Engineer: The target is a helix-turn-helix domain-containing protein from the Terrabacteria group, possibly just one domain of it: MEKLLLRPEEVAEVTGLGRTKIYHLLAQGDIESVTCGRRRLIPVAAVEAFVTHLREEGARAVAAEA

The starting binder is an antibody Fv: VH: EVQLQESGTELVKPGASVKISCKASGYTSTSGLAHWVKQRPEQGLEWIGYIYLKNGATKYNEKFKVKATLTADQSSSTAYMQLNSLTSEDSAVYFCKRPSSDPFGPSYWGQGTTLTVSS VL: DIELTQSPSSLSASLGGKVTITCKASQDVNKYAGWYQHKPGKGPRLLIHYSSILEPGIPSRFRGSGSGRDYSFSISNLEGGDIATYYCLQYLSPWTFGGGTKLEIK

Computed backbone of the complex, before any changes:
């Protein structure tokens, strides 16, 4: 069964960004997360939304004046 | 270069409503969360909530769920916060916060909107 | 909600000195704590996250530590540019902030 909520470590793994970067995103509030007991967990949909943000900003950077 | 422009200073009467805006220039993404934070000198900072511009989904601090309404205009990359039934307790500086275009950089903050509610 | 008790509410210190600010949470926040700097006329800036991790570009003279309910923040080799109000933050649950510490440098 595929996970619907990921630990920060798991998000780092599937995105390739590293743990420190995921903890940065959580602290900034730049990725949606939920509280589960003493843990912050990240919905898969939030990971997808974050990746969409990166793609949109990357597309803008590529399309910038050349 | 991304810049966030918030509404300017507002002077309003008790009982009125106000709508504060946070417009990003140089920012094309609508897939991030826009947060709102209230600052008062003696109470410090309080988180109000966020809105996801792409679909209008919101999350509120329970303290502000009745006081504040968050909306967005995706096409103009603008987040809005409406504050209702204003009282002197709503006099504060209100900041918006948007995600960085660099995923490893700091989020962008507006310079704040000063709201003064005077009787 | 998780309440943060920040101490002291104000500090006065000399250039080149060191200050320490503490923050106690009403519940264990499992290192989901950070420190913001706020200067008048500007938006807040996150300095430290996850108890002790510096944000990119923040000098190492800023330090954070702590776990559970007890967190600490220090600034060494104080500079004039450090005049600000500092807030602790917890983000284990919906964000709450400490009451702030105004730092003045004489």
């Amino acid at each position: 069964m595929e996970k619907l909520l990921l630990r920060p470590e798991e998000v780092a793994e599937v995105t390739g960004l590293g743990r420190t970067k995921i903890y940065h995103l959580l602290a900034q509030g730049d990725i949606e997360s939920v509280t589960c007991g003493r843990r912050r967990l990240i919905p898969v949909a939030a990971v997808e939304a974050f990746v969409t943000h990166l793609r949109e900003e990357g597309a803008r950077a590529v399309a910038a004046e050349a | 270069e991304v810049q966030l422009q918030e509404s300017g200073t507002e002077l309003v009467k008790p009982g009125a409503s106000v709508k504060i805006s946070c417009k990003a220039s140089g920012y094309t993404s609508t897939s991030g969360l826009a947060h709102w934070v209230k600052q008062r000198p003696e109470q410090g900072l309080e988180w109000i909530g966020y809105i996801y511009l792409k679909n209008g989904a919101t999350k509120y601090n329970e303290k502000f769920k009745v006081k504040a309404t968050l909306t967005a205009d995706q096409s103009s990359s603008t987040a809005y916060m409406q504050l209702n039934s204003l009282t002197s307790e709503d006099s504060a500086v209100y900041f918006c916060k948007r995600p960085s275009s660099d995923p490893f950089g700091p989020s962008y903050w507006g310079q704040g909107t000063t709201l003064t509610v005077s009787s | 909600d998780i309440e943060l008790t920040q101490s002291p509410s104000s500090l006065s210190a000399s250039l080149g000195g060191k200050v320490t600010i503490t923050c106690k949470a009403s519940q264990d926040v499992n290192k989901y704590a950070g420190w913001y700097q706020h200067k008048p006329g500007k938006g807040p800036r996150l300095l430290i996250h996850y108890s002790s991790i510096l944000e990119p570009g923040i000098p190492s003279r800023f330090r954070g530590s702590g776990s559970g309910r007890d967190y600490s923040f220090s600034i060494s080799n104080l500079e004039g540019g450090d005049i600000a109000t500092y807030y602790c933050l917890q983000y284990l649950s919906p964000w709450t902030f400490g009451g702030g510490t105004k730092l003045e440098i004489k």

How does it sit?

Analyst: The structures and binding effects here are inferred by computation, not observed. Numbering is sequential along each chain; H: and L: mark the binder's heavy and light chains, and target residues have no prefix. CDR-H1 lies along the helix bearing H53 and E57, while CDR-H3 reaches between that helix and the stretch from L17 to D30. The light chain covers Y23 to G29 and meets T35 and R38 to R40.

Engineer: The first round is S to N at position H:31, in CDR-H1. The serine touches T52 and H53 and hydrogen-bonds to E56. Does this weaken or strengthen binding?

Analyst: Neither; predicted binding is steady, so the parent sequence stays. Asparagine only grazes H53, and neighbouring bonds to E56 and E57 go, suggesting this edge is adaptable.

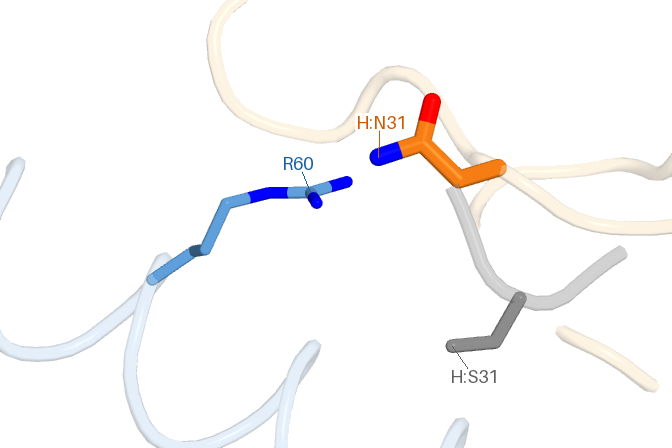
S to N at H:31 near R60, with the old binder laid onto the new pose; in close-ups, old side chains are gray, new ones orange and target residues blue. Each close-up shows one of several predicted models, with close polar atoms joined by dashes; the text goes by what most predictions agree on, which may be fewer bonds.

Engineer: Next come T to S at H:28, N to M at L:30 and Y to L at L:91. The old residues contact E57 and R60, R38, and L26 and A27, respectively. What would you expect?

Analyst: Expect much weaker binding, with no reliable pose. Methionine cannot replace asparagine's side-chain hydrogen bonding, and leucine lacks the ring, but the cause isn't isolated.

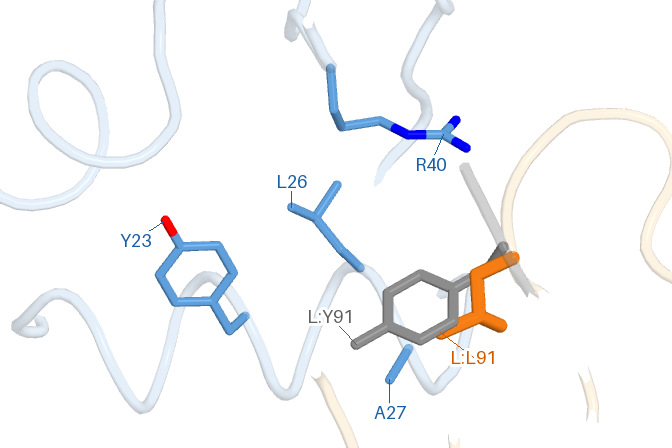
Y to L at L:91, with Y23, L26, A27 and R40.

Engineer: Take T to S at H:28 again, with G to N at H:105 and L to S at L:92. The glycine's backbone bonds to H24; the leucine's bonds to T35 and R40 while its side chain rests on T35, R38 and R39. Is binding tightened or loosened?

Analyst: Seemingly neither, in the prediction. The leucine's packing goes, but backbone bonds survive at all three positions, which may explain the tolerance.

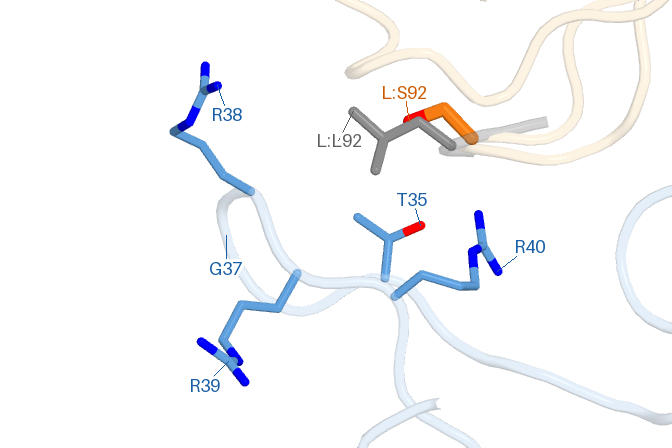
L to S at L:92, with T35 and G37 through R40.

Engineer: Y to W at L:91 enlarges the CDR-L3 ring against L26 and A27. Is this a stronger binder than the parent sequence?

Analyst: No, it is modelled as equivalent. Tryptophan keeps that packing and adds a backbone bond to R40, perhaps offset by H:T28 losing E57 and R60.

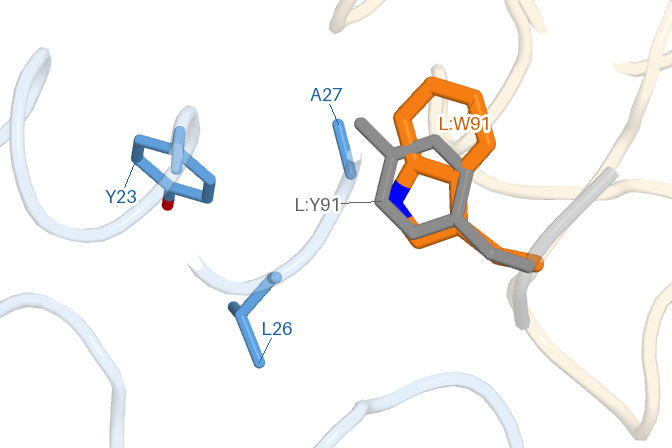
Y to W at L:91, with Y23, L26 and A27.

Engineer: P to Y at H:103 replaces a CDR-H3 proline lying against F50 and L54. Gain, loss or neutral?

Analyst: A predicted gain, and this becomes the parent sequence. Tyrosine contacts L25, D30, F50 and H53, and its backbone bonds to H24. The large ring probably fills the space between the helices better. Elsewhere, H:K54 gains a salt bridge to E56 as CDR-H1's contacts rearrange.

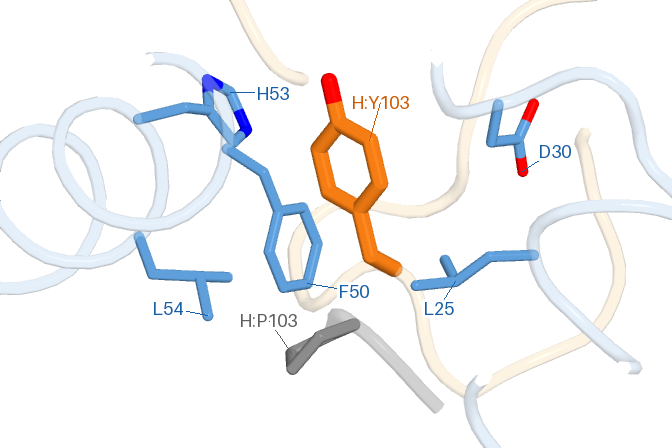
P to Y at H:103, with L25, D30, F50, H53 and L54.

Engineer: Now G to N at H:105 comes alone, where the backbone bonds to H24. Does it weaken or strengthen binding?

Analyst: Neither, by the computation. Asparagine merely brushes H24, so that bond seems dispensable.

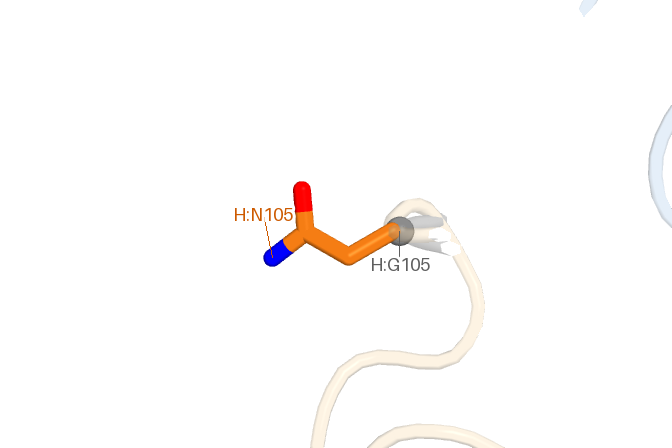
G to N at H:105, with no target residue close enough to draw.

Engineer: What would you expect from S to D at H:31, Y to V at H:103 and Y to I at L:32? The serine now bonds to H53, H:Y103 sits between the helices, and L:Y32 rests on R40.

Analyst: Expect far weaker binding; no dependable pose emerges. Losing both rings could leave gaps, and aspartate may repel E56, though these effects can't be separated.

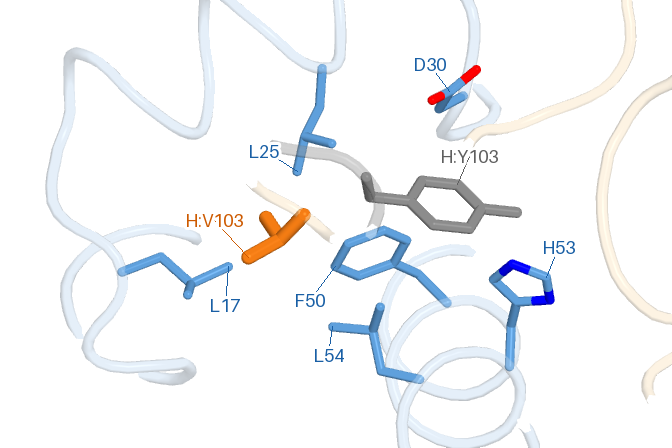
Y to V at H:103, with L17, L25, D30, F50, H53 and L54.

Engineer: With S to I at H:29, whose serine hydrogen-bonds to H53, is binding tightened or loosened?

Analyst: Neither, it appears from the model. Isoleucine leans on H53 and E57, plausibly trading a hydrogen bond for comparable packing.

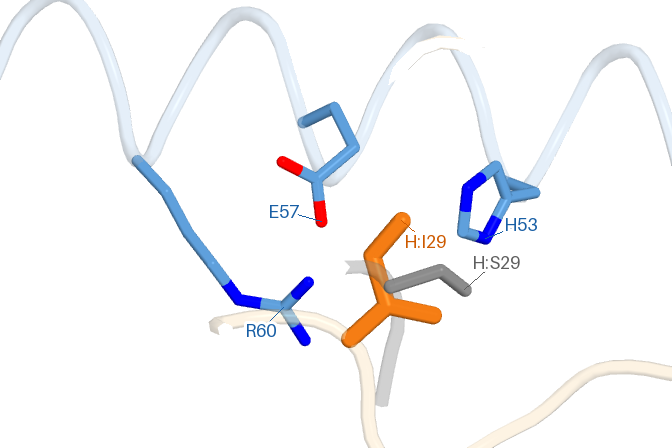
S to I at H:29, with H53, E57 and R60.

Engineer: Y to N at H:103 changes only the residue contacting H24, L25, D30, F50 and H53. Is it a stronger binder?

Analyst: No, it is predicted to be weaker. Asparagine holds no stable contact, and H:K97 loses a bond to Q28. A short polar group seems ill suited to this partly hydrophobic recess.

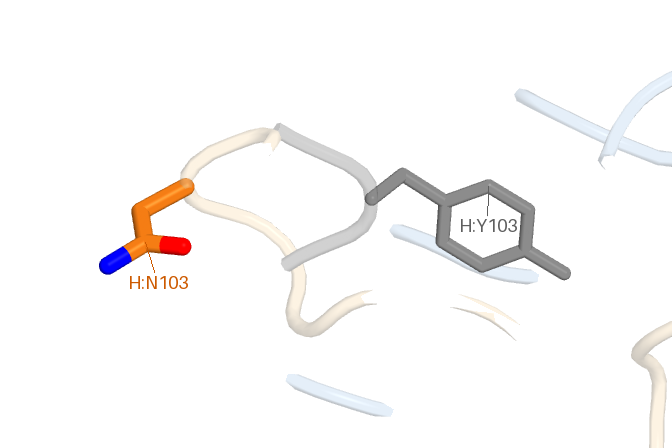
Y to N at H:103, with the old binder laid onto the new pose and no target residue near enough to draw.

Engineer: How would you label I to V at L:53, a CDR-L2 residue that skims T20?

Analyst: Neutral, as computed. Valine skims T20 too, so probably little rests on this position.

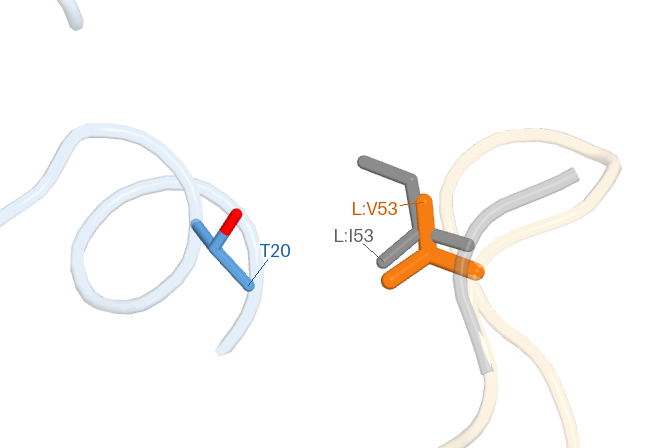
I to V at L:53, beside T20.

Engineer: Does F to L at H:104, whose ring touches L17 and K21, weaken or strengthen binding?

Analyst: Predicted binding holds steady. Leucine keeps K21 but loses L17, and H:Y103's bond to H24 goes. A smaller hydrophobic group apparently suffices.

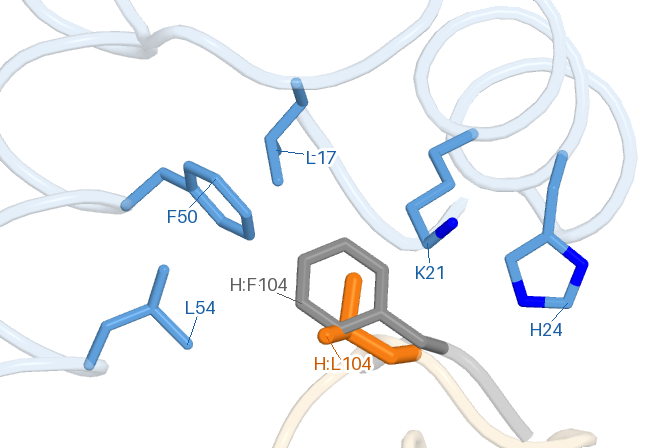
F to L at H:104, with L17, K21, H24, F50 and L54.

Engineer: This round combines Y to V at H:50, D to P at L:28 and Y to G at L:50. The old residues respectively graze E32, form a salt bridge with R38 and rest on Y23. Your expectation?

Analyst: Expect weaker binding, likely. No replacement keeps a steady contact, and L:N30 also lets go of R38. Losing the charge pair or the ring against Y23 could be responsible.

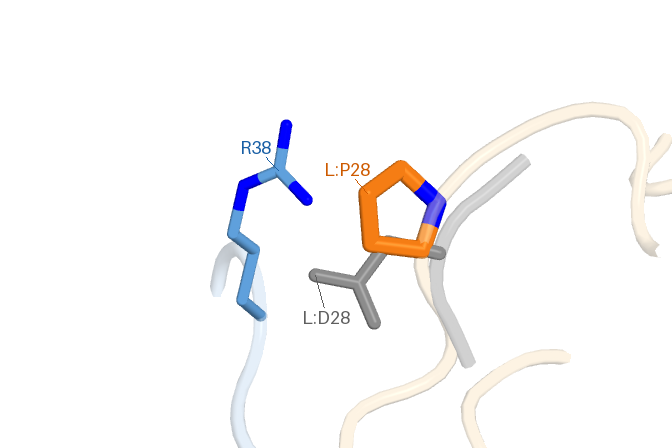
D to P at L:28, beside R38.

Engineer: Consider Y to I at H:27, S to Q at H:107 and L to F at L:92. The tyrosine now touches A61, the serine bonds to Q28 and D30, and the leucine lies along T35 and R38 to R40. Tightened or loosened?

Analyst: Seemingly neither, as modelled. Isoleucine loses contact, glutamine just rests on Q28, and phenylalanine preserves leucine's contacts. L:N30 loses R38, but new packing by H:F104 and L:Y32 may compensate.

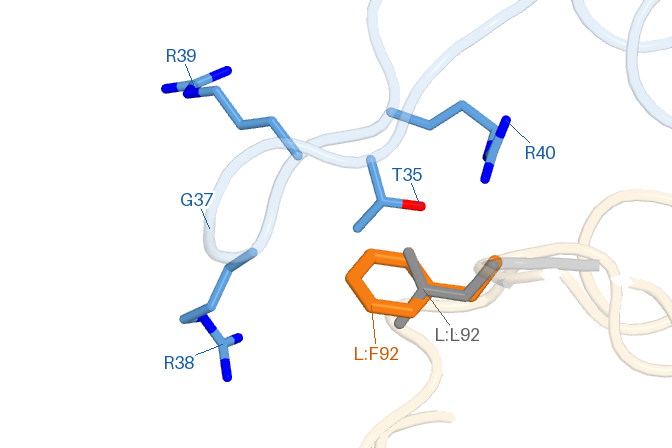
L to F at L:92, with T35 and G37 through R40.

Engineer: S to V at H:29, L to K at H:33 and Y to E at H:103 alter the residues meeting H53, I31 and the recess by F50. Is this variant stronger?

Analyst: No, far weaker in the prediction, without a trustworthy pose. Glutamate near D30 and hydrophobic residues is a plausible culprit, but lysine also puts charge against I31.

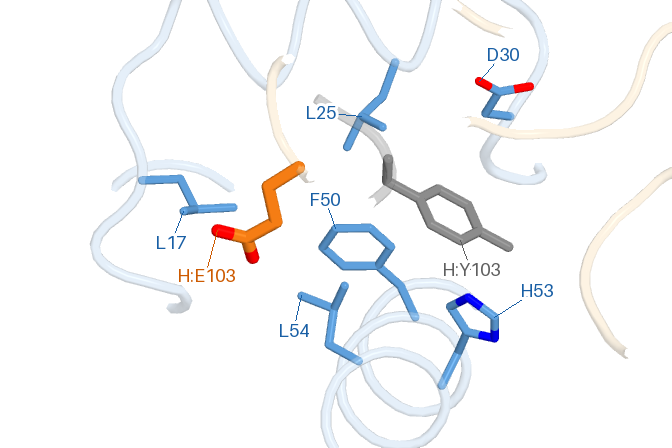
Y to E at H:103, laid onto the parent sequence's pose, with L17, L25, D30, F50, H53 and L54.

Engineer: Label Y to P at H:103, G to N at H:105 and E to Q at L:55. All three old residues bond to H24; the glutamate also bonds to Q28, and the tyrosine occupies the recess.

Analyst: A predicted loss. Glutamine keeps glutamate's bonds and asparagine grazes Q28. Proline touches L17, F50 and L54 but misses L25, D30 and H53. Undoing the earlier tyrosine gain is the likeliest cause.

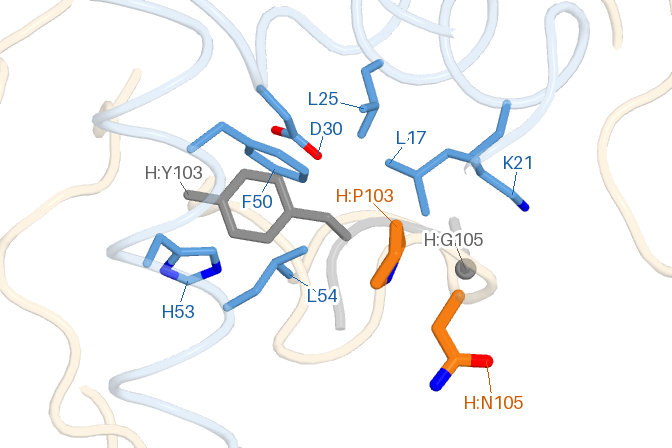
Y to P at H:103 and G to N at H:105, with L17, K21, L25, D30, F50, H53 and L54.

Engineer: Do S to N at H:31, L to F at H:33 and Y to W at L:91 weaken or strengthen binding? The old residues meet H53, I31, and L26 and A27, respectively.

Analyst: They strengthen predicted binding, and all carry into the new parent sequence. Phenylalanine spreads across D30, I31 and E32, tryptophan again adds a backbone bond to R40, and asparagine grazes H53. The latter two mutations are each neutral in the starting design, which hints at phenylalanine's broader coverage, but it is never tried alone.

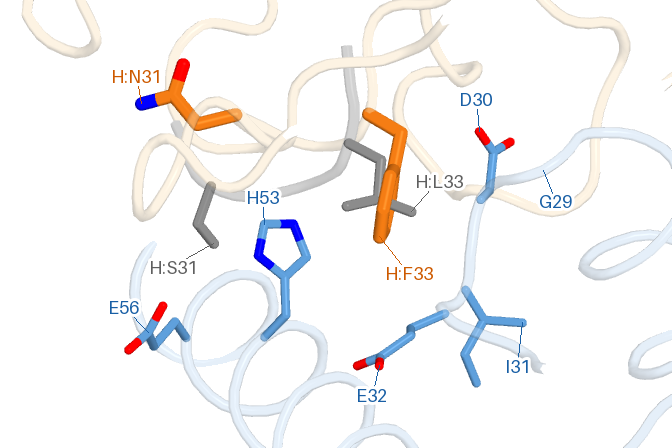
L to F at H:33 and S to N at H:31, with G29 through E32, H53 and E56.

Engineer: What would you expect from L to Q at L:92, against T35 and R38 to R40?

Analyst: Expect roughly unchanged binding, so the parent sequence stays. Glutamine exchanges packing for a hydrogen bond to R38's backbone. Its own backbone still holds T35 and R40, as with every residue tried here.

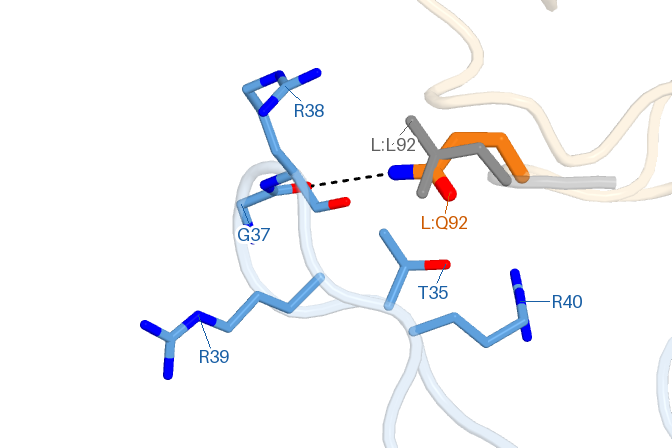
L to Q at L:92, with T35 and G37 through R40.

Engineer: Which design comes out best?

Analyst: The one carrying H:N31, H:F33, H:Y103 and L:W91, predicted to bind far better than the start, with moderate confidence in its interface: VH: EVQLQESGTELVKPGASVKISCKASGYTSTNGFAHWVKQRPEQGLEWIGYIYLKNGATKYNEKFKVKATLTADQSSSTAYMQLNSLTSEDSAVYFCKRPSSDYFGPSYWGQGTTLTVSS VL: DIELTQSPSSLSASLGGKVTITCKASQDVNKYAGWYQHKPGKGPRLLIHYSSILEPGIPSRFRGSGSGRDYSFSISNLEGGDIATYYCLQWLSPWTFGGGTKLEIK

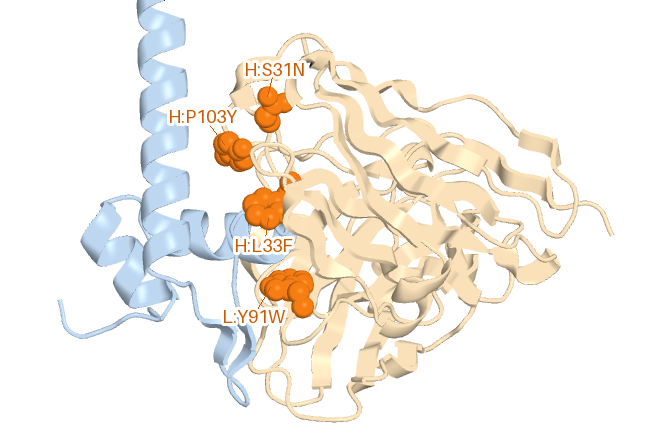
The final complex, with the target pale blue, the binder pale orange and side chains that differ from the start as orange spheres.

Engineer: What does this target want from a binder?

Analyst: Most clearly, the predictions favor a large aromatic at H:103, against L25, F50 and H53, with a hydrophobic neighbour at H:104. Less certainly, they favor rings at H:33 over D30 to E32, L:91 over L26 and A27, and L:32 and L:50 beside Y23. The best design also keeps charge pairs from H:K97 to D30, H:K54 to E56 and L:D28 to R38, plus hydrogen bonds from L:55 to H24 and Q28. L:92 seems to work through its backbone and accepts varied side chains.

The predictions argue against proline or a small polar residue at H:103. On evidence from combined mutations only, they also disfavor valine or an acid there, and stripping the light chain's partners for R38 and Y23.